Mutating a minibinder against a bacterial four-helix bundle protein

The target was a four-helix bundle protein from bacteria, with this sequence: MTTFTKFEEIEAWKSAEKIVVKIYAILKLSSASKDWAFRDQIQRAAVSIMCNIAEGFESRSDRTFYDMLRRSKGSCGEVRTLLYISQQVGYINPKDYNEIRTLCITCSSQLSNLMAHLERTREEISSRRKWGSAKN

The starting design was an 84-residue minibinder: SRRRSRRRLRRLKRKMERAYRKIRRTNSFEKVVKYLKKFLKAFKEFQEIARETGGDKEELKRFKKLFGRLVKILQGLMDDLDDD

A model of the two together, with the target as the first chain:
Amino acid sequence: MTTFTKFEEIEAWKSAEKIVVKIYAILKLSSASKDWAFRDQIQRAAVSIMCNIAEGFESRSDRTFYDMLRRSKGSCGEVRTLLYISQQVGYINPKDYNEIRTLCITCSSQLSNLMAHLERTREEISSRRKWGSAKN
Amino acid sequence: SRRRSRRRLRRLKRKMERAYRKIRRTNSFEKVVKYLKKFLKAFKEFQEIARETGGDKEELKRFKKLFGRLVKILQGLMDDLDDD
């Protein structure tokens, strides 16, 4: 993984942004626009993916970042569930459903990869400290 | 009228509460989806009437929270099915 200077460079964040944009656009034009509670639920879940990544990154703590990334994965699952409900009640067509669902799966995979990287890096740093050498 | 709207709101609340209880009593994916659709249909109408009359803000918050819990229930069932 490359070193990031800002959270907008993180692939999972970019994927989450696409999810948010597509959900807001679709629900603006959908019969769901009149179901404000449903719309609020799915839009907030989608925004949580982005915000948890950014908040975790800005904490400058790998442990906090890891925990916030796990929360983002949970929000991906919530969006997928709400997308399924959207299809069941006729708020979204199958093409849009499949497109956004695929983005959610991609985002969740990118989050898992970043979490695995943080865990591996933490172990490497701990091992080097035990042998008397410090390395970031 | 306001009285007719209040009677309608009470009926919708009962429908949502019943659907919620039925979902809580089952592990059947099909039944959860069935009653969740009933919950949402009633909740959509409840929202429309409450916004038009300006009333029942606390009940709106309560049913919004219940909807969130139902989504978590369905999410758990979907995670189990998607492993197949």

Every structure and outcome here came from computation, so what is said about binding is a prediction and was never measured.

1. The first mutation was L40V, in the binder's second helix, where leucine only grazed the target's F38, I85 and V89. The modelled interaction got stronger, and this design became the current lead. The valine packed against the target's V89 and Y91, and binder K37 also reached V89. The shorter side chain probably let the helix settle closer to this hydrophobic patch.

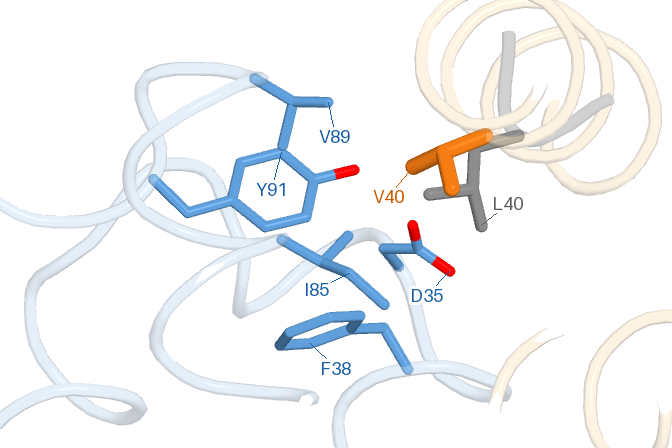
L40V near the target's D35, F38, I85, V89 and Y91, with the old side chain in gray, the new one in orange and target residues in blue. The close-ups each come from a single predicted structure, whose polar contacts are dashed; the text follows the consensus of the predictions, so the two can differ.

2. S5K changed a serine in the binder's first helix that had no lasting contact with the target. By the score, the design was level with the current lead, and the mutation was dropped. The lysine found no partner either. A salt bridge appeared between binder K72 and target E78, far from the mutation, but brought no evident benefit.

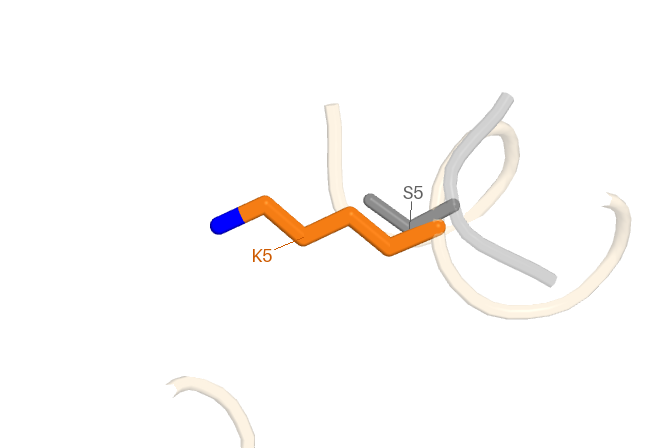
S5K, with no target residue near enough to be drawn.

3. In the binder's third helix, F67 lay against the target's F38, Q41 and L82, and this design carried F67L. The modelled interaction got much weaker, so phenylalanine stayed. Leucine touched the target's A37 and F38 but lost Q41 and L82. Binder V33 also came away from target Q88, and binder K64 from target W36. Leucine apparently could not span the space the ring had filled.

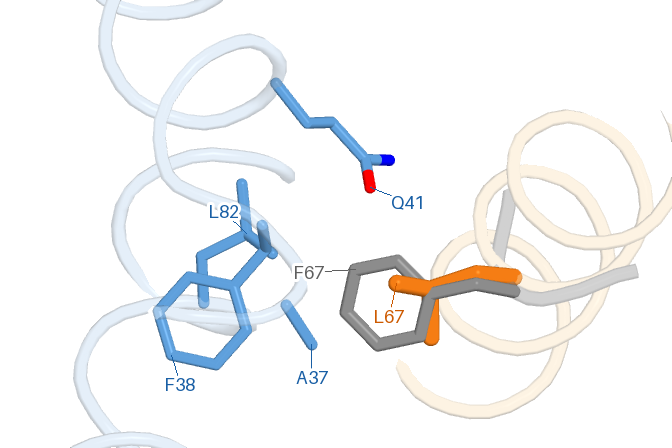
F67L beside the target's A37, F38, Q41 and L82.

4. V33M lengthened a side chain in the binder's second helix that rested on the target's Y84 and Q88. The score did not separate this design from the current lead, which kept its valine. Methionine touched the same two residues, while binder K37 lost target V89. The extra length seemed to offer nothing useful.

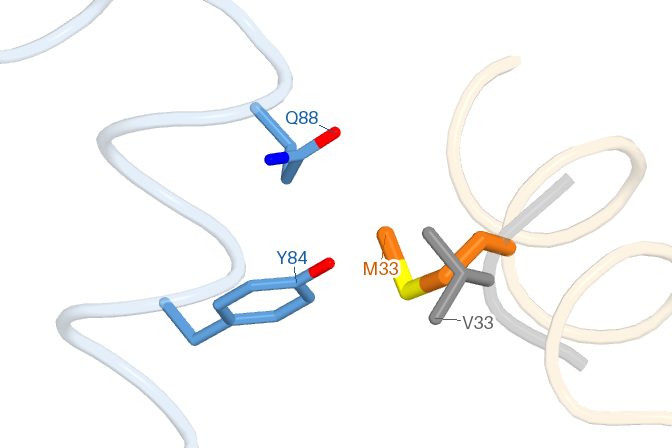
V33M with the target's Y84 and Q88.

5. Near the end of the binder's third helix, D82 formed a salt bridge with target R80. With D82Q, the modelled interaction stayed about as strong, and the mutation was not kept. Glutamine made a hydrogen bond to the same arginine, which suggests that a neutral polar partner served about as well as a charged one.

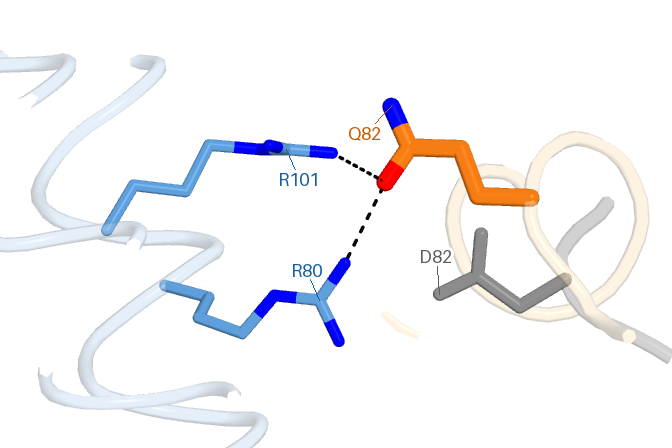
D82Q with the target's R80 and R101.

6. L74F put an aromatic ring in the binder's third helix, where leucine had packed on the target's T81 and I85. This design was inferior by the score and was set aside. Phenylalanine kept both contacts and added target Y84, so the contacts alone did not explain the loss. Perhaps the rigid ring fitted less comfortably in a space that suited leucine.

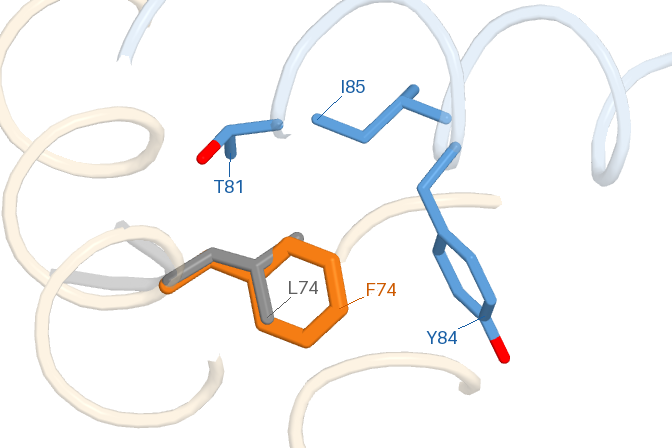
L74F against the target's T81, Y84 and I85.

7. Back in the second helix, binder K37 lay along the target's Q88 and V89. The mutation K37R left the modelled interaction essentially unchanged, and lysine was retained. Arginine preserved the packing and added a hydrogen bond to Q88. Such a bond may gain little where water can already satisfy both partners.

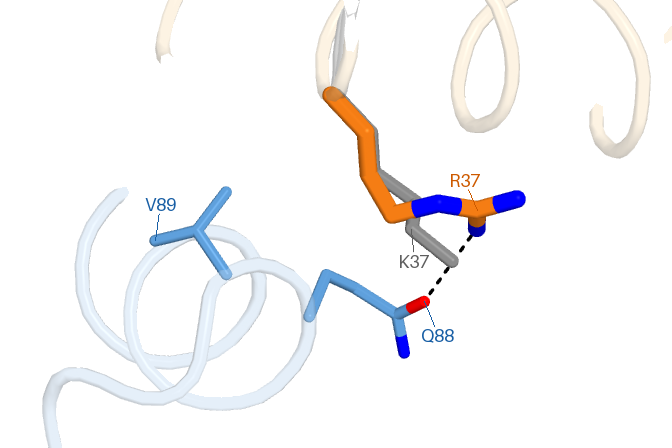
K37R next to the target's Q88 and V89.

8. G68Q added a side chain in the binder's third helix, where glycine only brushed target Q41. The design scored about the same as the current lead and went no further. Glutamine hardly touched Q41 either, and binder K64 stopped packing on target D40. There seemed to be room here, but little for glutamine to grip.

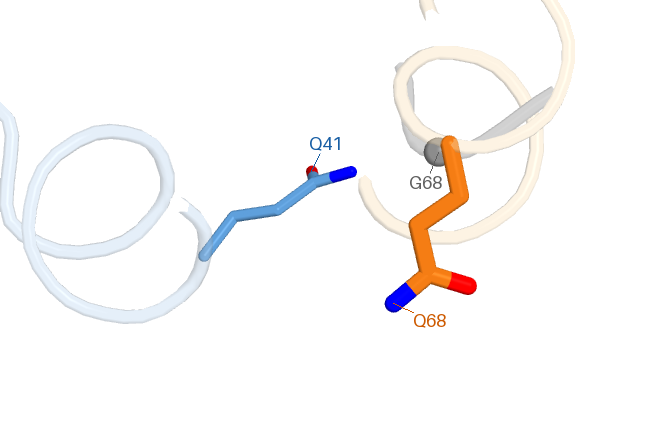
G68Q near the target's Q41.

9. With F67I, a side chain branched close to the backbone replaced the binder's ring against the target's F38, Q41 and L82. The design was far inferior by the score and was discarded. No reliable placement on the target was predicted, so its contacts could not be interpreted. As with leucine, a smaller hydrophobic residue was apparently no substitute for the ring.

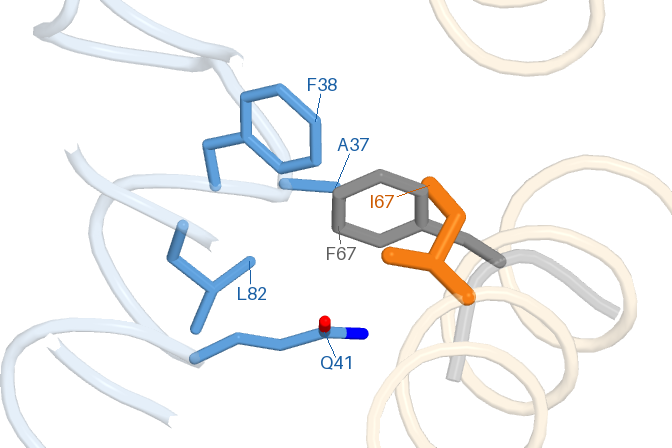
F67I with the target's A37, F38, Q41 and L82.

10. Q75, in the binder's third helix, hydrogen-bonded to the backbone of target G74 and packed on the target's G77, E78 and T81. After Q75E, the modelled interaction was neither clearly stronger nor weaker, and the current lead stood. Glutamate still packed on G77 and T81, with a hydrogen bond now assigned to the backbone of E78. Its similar size and shape may have mattered more than its charge.

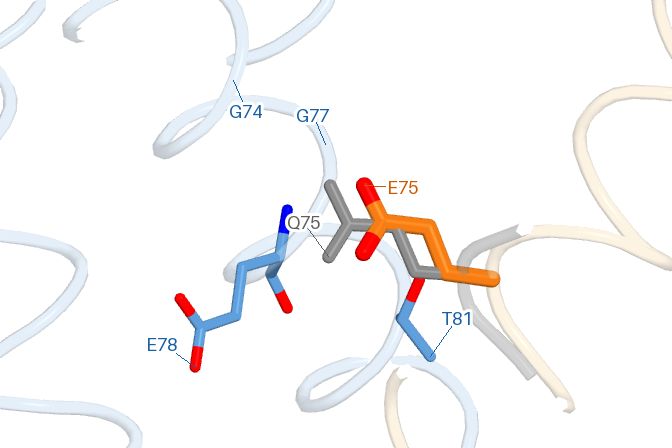
Q75E among the target's G74, G77, E78 and T81.

11. L74I swapped the binder's leucine on target T81 and I85 for its isomer. The modelled interaction got weaker, so leucine remained. Isoleucine held T81 but lost I85, while binder K37 left target V89 and binder Q75 left target E78. Together with the phenylalanine result, this suggested that the position needed a particular shape as well as hydrophobic character.

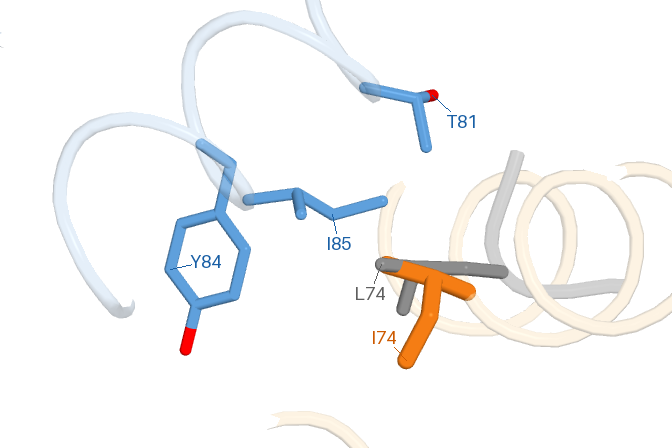
L74I with the target's T81, Y84 and I85.

12. In the binder's second helix, F43 packed on target A37, and the next mutation was F43L. By the score this design was inferior to the current lead, and it was dropped. Leucine still touched A37, but binder Q47 lost its hydrogen bond to the backbone of target W36, and binder K64 no longer packed on target D40. The larger ring may have helped to position those neighbours.

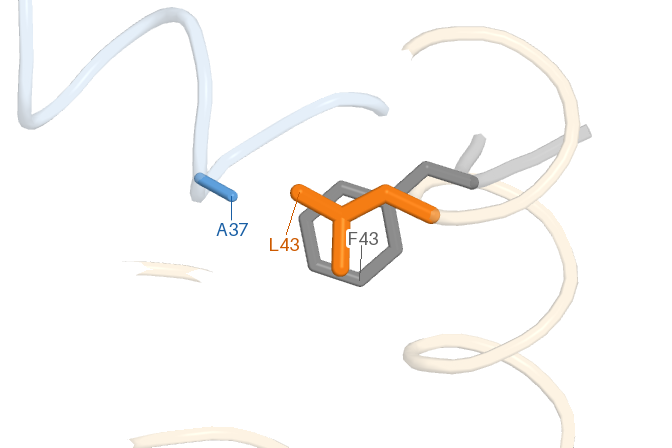
F43L beside the target's A37.

13. F67N placed a small polar residue where the binder's phenylalanine met the target's F38, Q41 and L82. The modelled interaction became far weaker, and the current lead was unchanged. Asparagine hydrogen-bonded to Q41 but gave up the ring's packing. Binder V40 also lost target Y91, and binder K64 its packing on target D40. All three replacements at this position were smaller and non-aromatic, which pointed to the broad ring as an anchor.

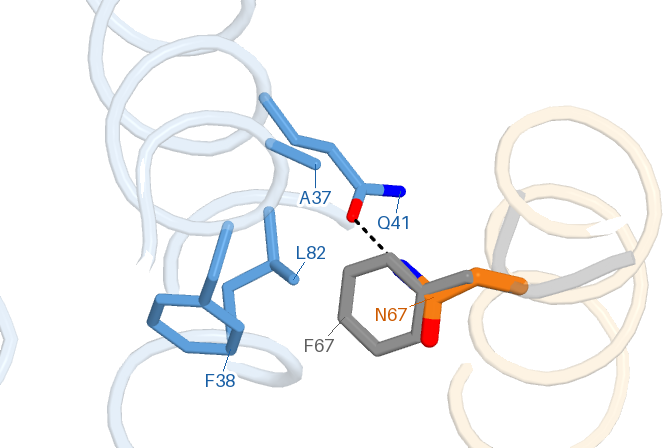
F67N near the target's A37, F38, Q41 and L82.

14. K41L changed a lysine in the binder's second helix that made no consistent contact with the target. This design was superior by the score and took over as the current lead, carrying both L40V and K41L. The leucine packed on target V89, alongside binder K37 and V40. Replacing a flexible, charged side chain with a nonpolar one probably buried more of that hydrophobic patch.

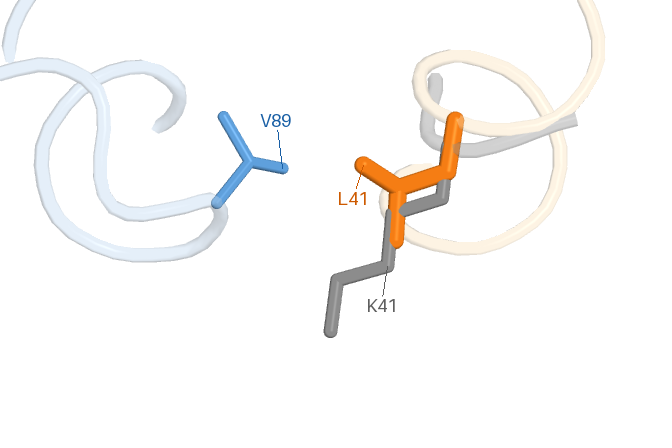
K41L next to the target's V89.

15. Near the start of the binder's second helix, F29 rested on target Y84. With F29V, the modelled interaction got weaker than in the current lead, so phenylalanine was kept. Valine made no lasting contact with the target. It was probably too short to reach the tyrosine, and the packing between the two rings was lost.

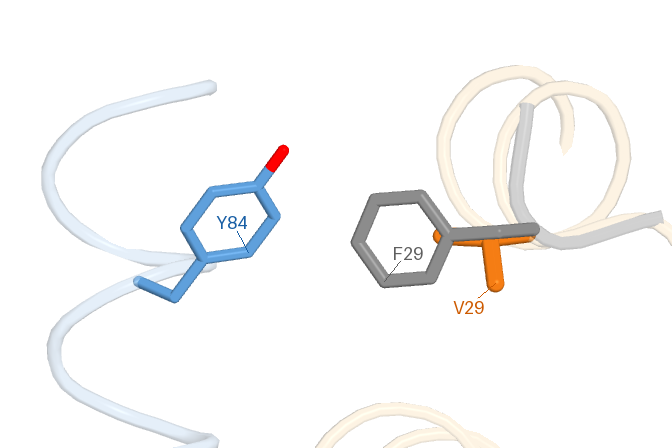
F29V with the target's Y84.

16. V71T introduced a hydroxyl group in the binder's third helix, where valine packed on the target's T81 and L82. The design was on a par with the current lead by the score, and valine stayed. Threonine kept both contacts. The two residues have nearly the same shape, which likely explains why the added polarity was tolerated.

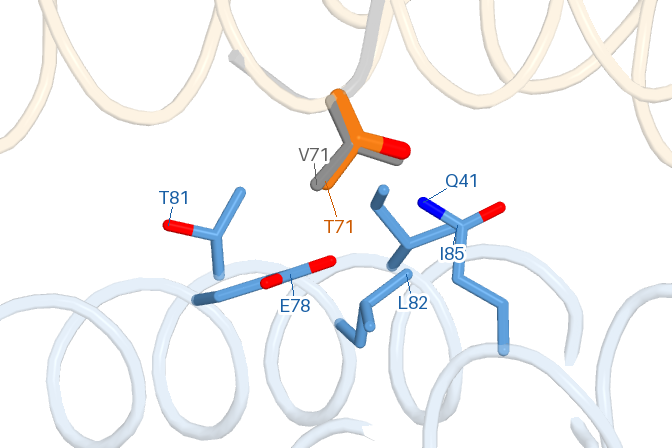
V71T among the target's Q41, E78, T81, L82 and I85.

17. E48K reversed a charge in the binder's second helix, where glutamate made only glancing contact with target K34. The modelled interaction hardly shifted, and the mutation was not adopted. Lysine had no steady partner on the target, and the original pairing of opposite charges had presumably contributed little.

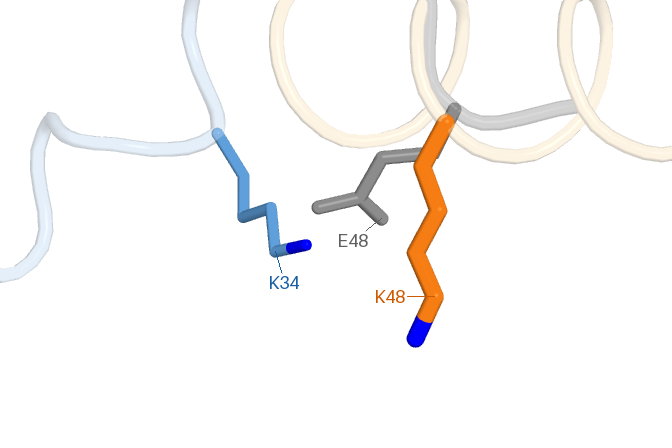
E48K near the target's K34.

The best design overall was design 14, which combined L40V and K41L. It was far superior to the starting design by the score, and its interface was predicted with confidence. Its sequence was: SRRRSRRRLRRLKRKMERAYRKIRRTNSFEKVVKYLKKFVLAFKEFQEIARETGGDKEELKRFKKLFGRLVKILQGLMDDLDDD

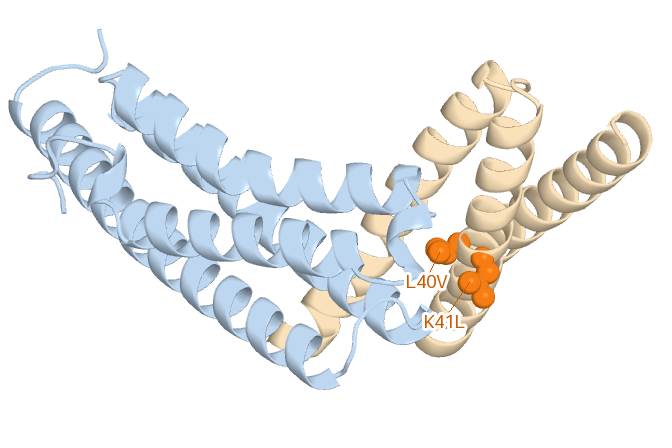
The whole final complex, with the target in pale blue, the binder in pale orange and the side chains that differ from the start as orange spheres.

So what did this target want from a binder? The predictions favored well-fitted hydrophobic side chains on the second and third helices. Phenylalanine at binder position 67, against the target's F38, Q41 and L82, was the most sensitive of the residues tested. Phenylalanine was also preferred at binder position 29, on target Y84, and at 43, on target A37. Binder position 74 did best with leucine against the target's T81 and I85. Both gains came around target V89, from a compact valine at binder position 40 and a leucine at 41.

Other contacts allowed more freedom. The binder tolerated valine or methionine at 33, lysine or arginine at 37, valine or threonine at 71, glutamine or glutamate at 75, and aspartate or glutamine at 82. Binder Q47 hydrogen-bonded to the target's D35 and the backbone of its W36 and A37, and binder K64 paired with target D40, but neither was mutated, so their importance remained untested.

The predictions argued against shrinking any of the three interface phenylalanines, and against making the binder's L74 bulkier or differently branched. An extra hydrogen bond or an altered charge at the margins brought no gain by itself. What they favored was keeping the aromatic anchors and covering the target's hydrophobic patch around V89 more closely.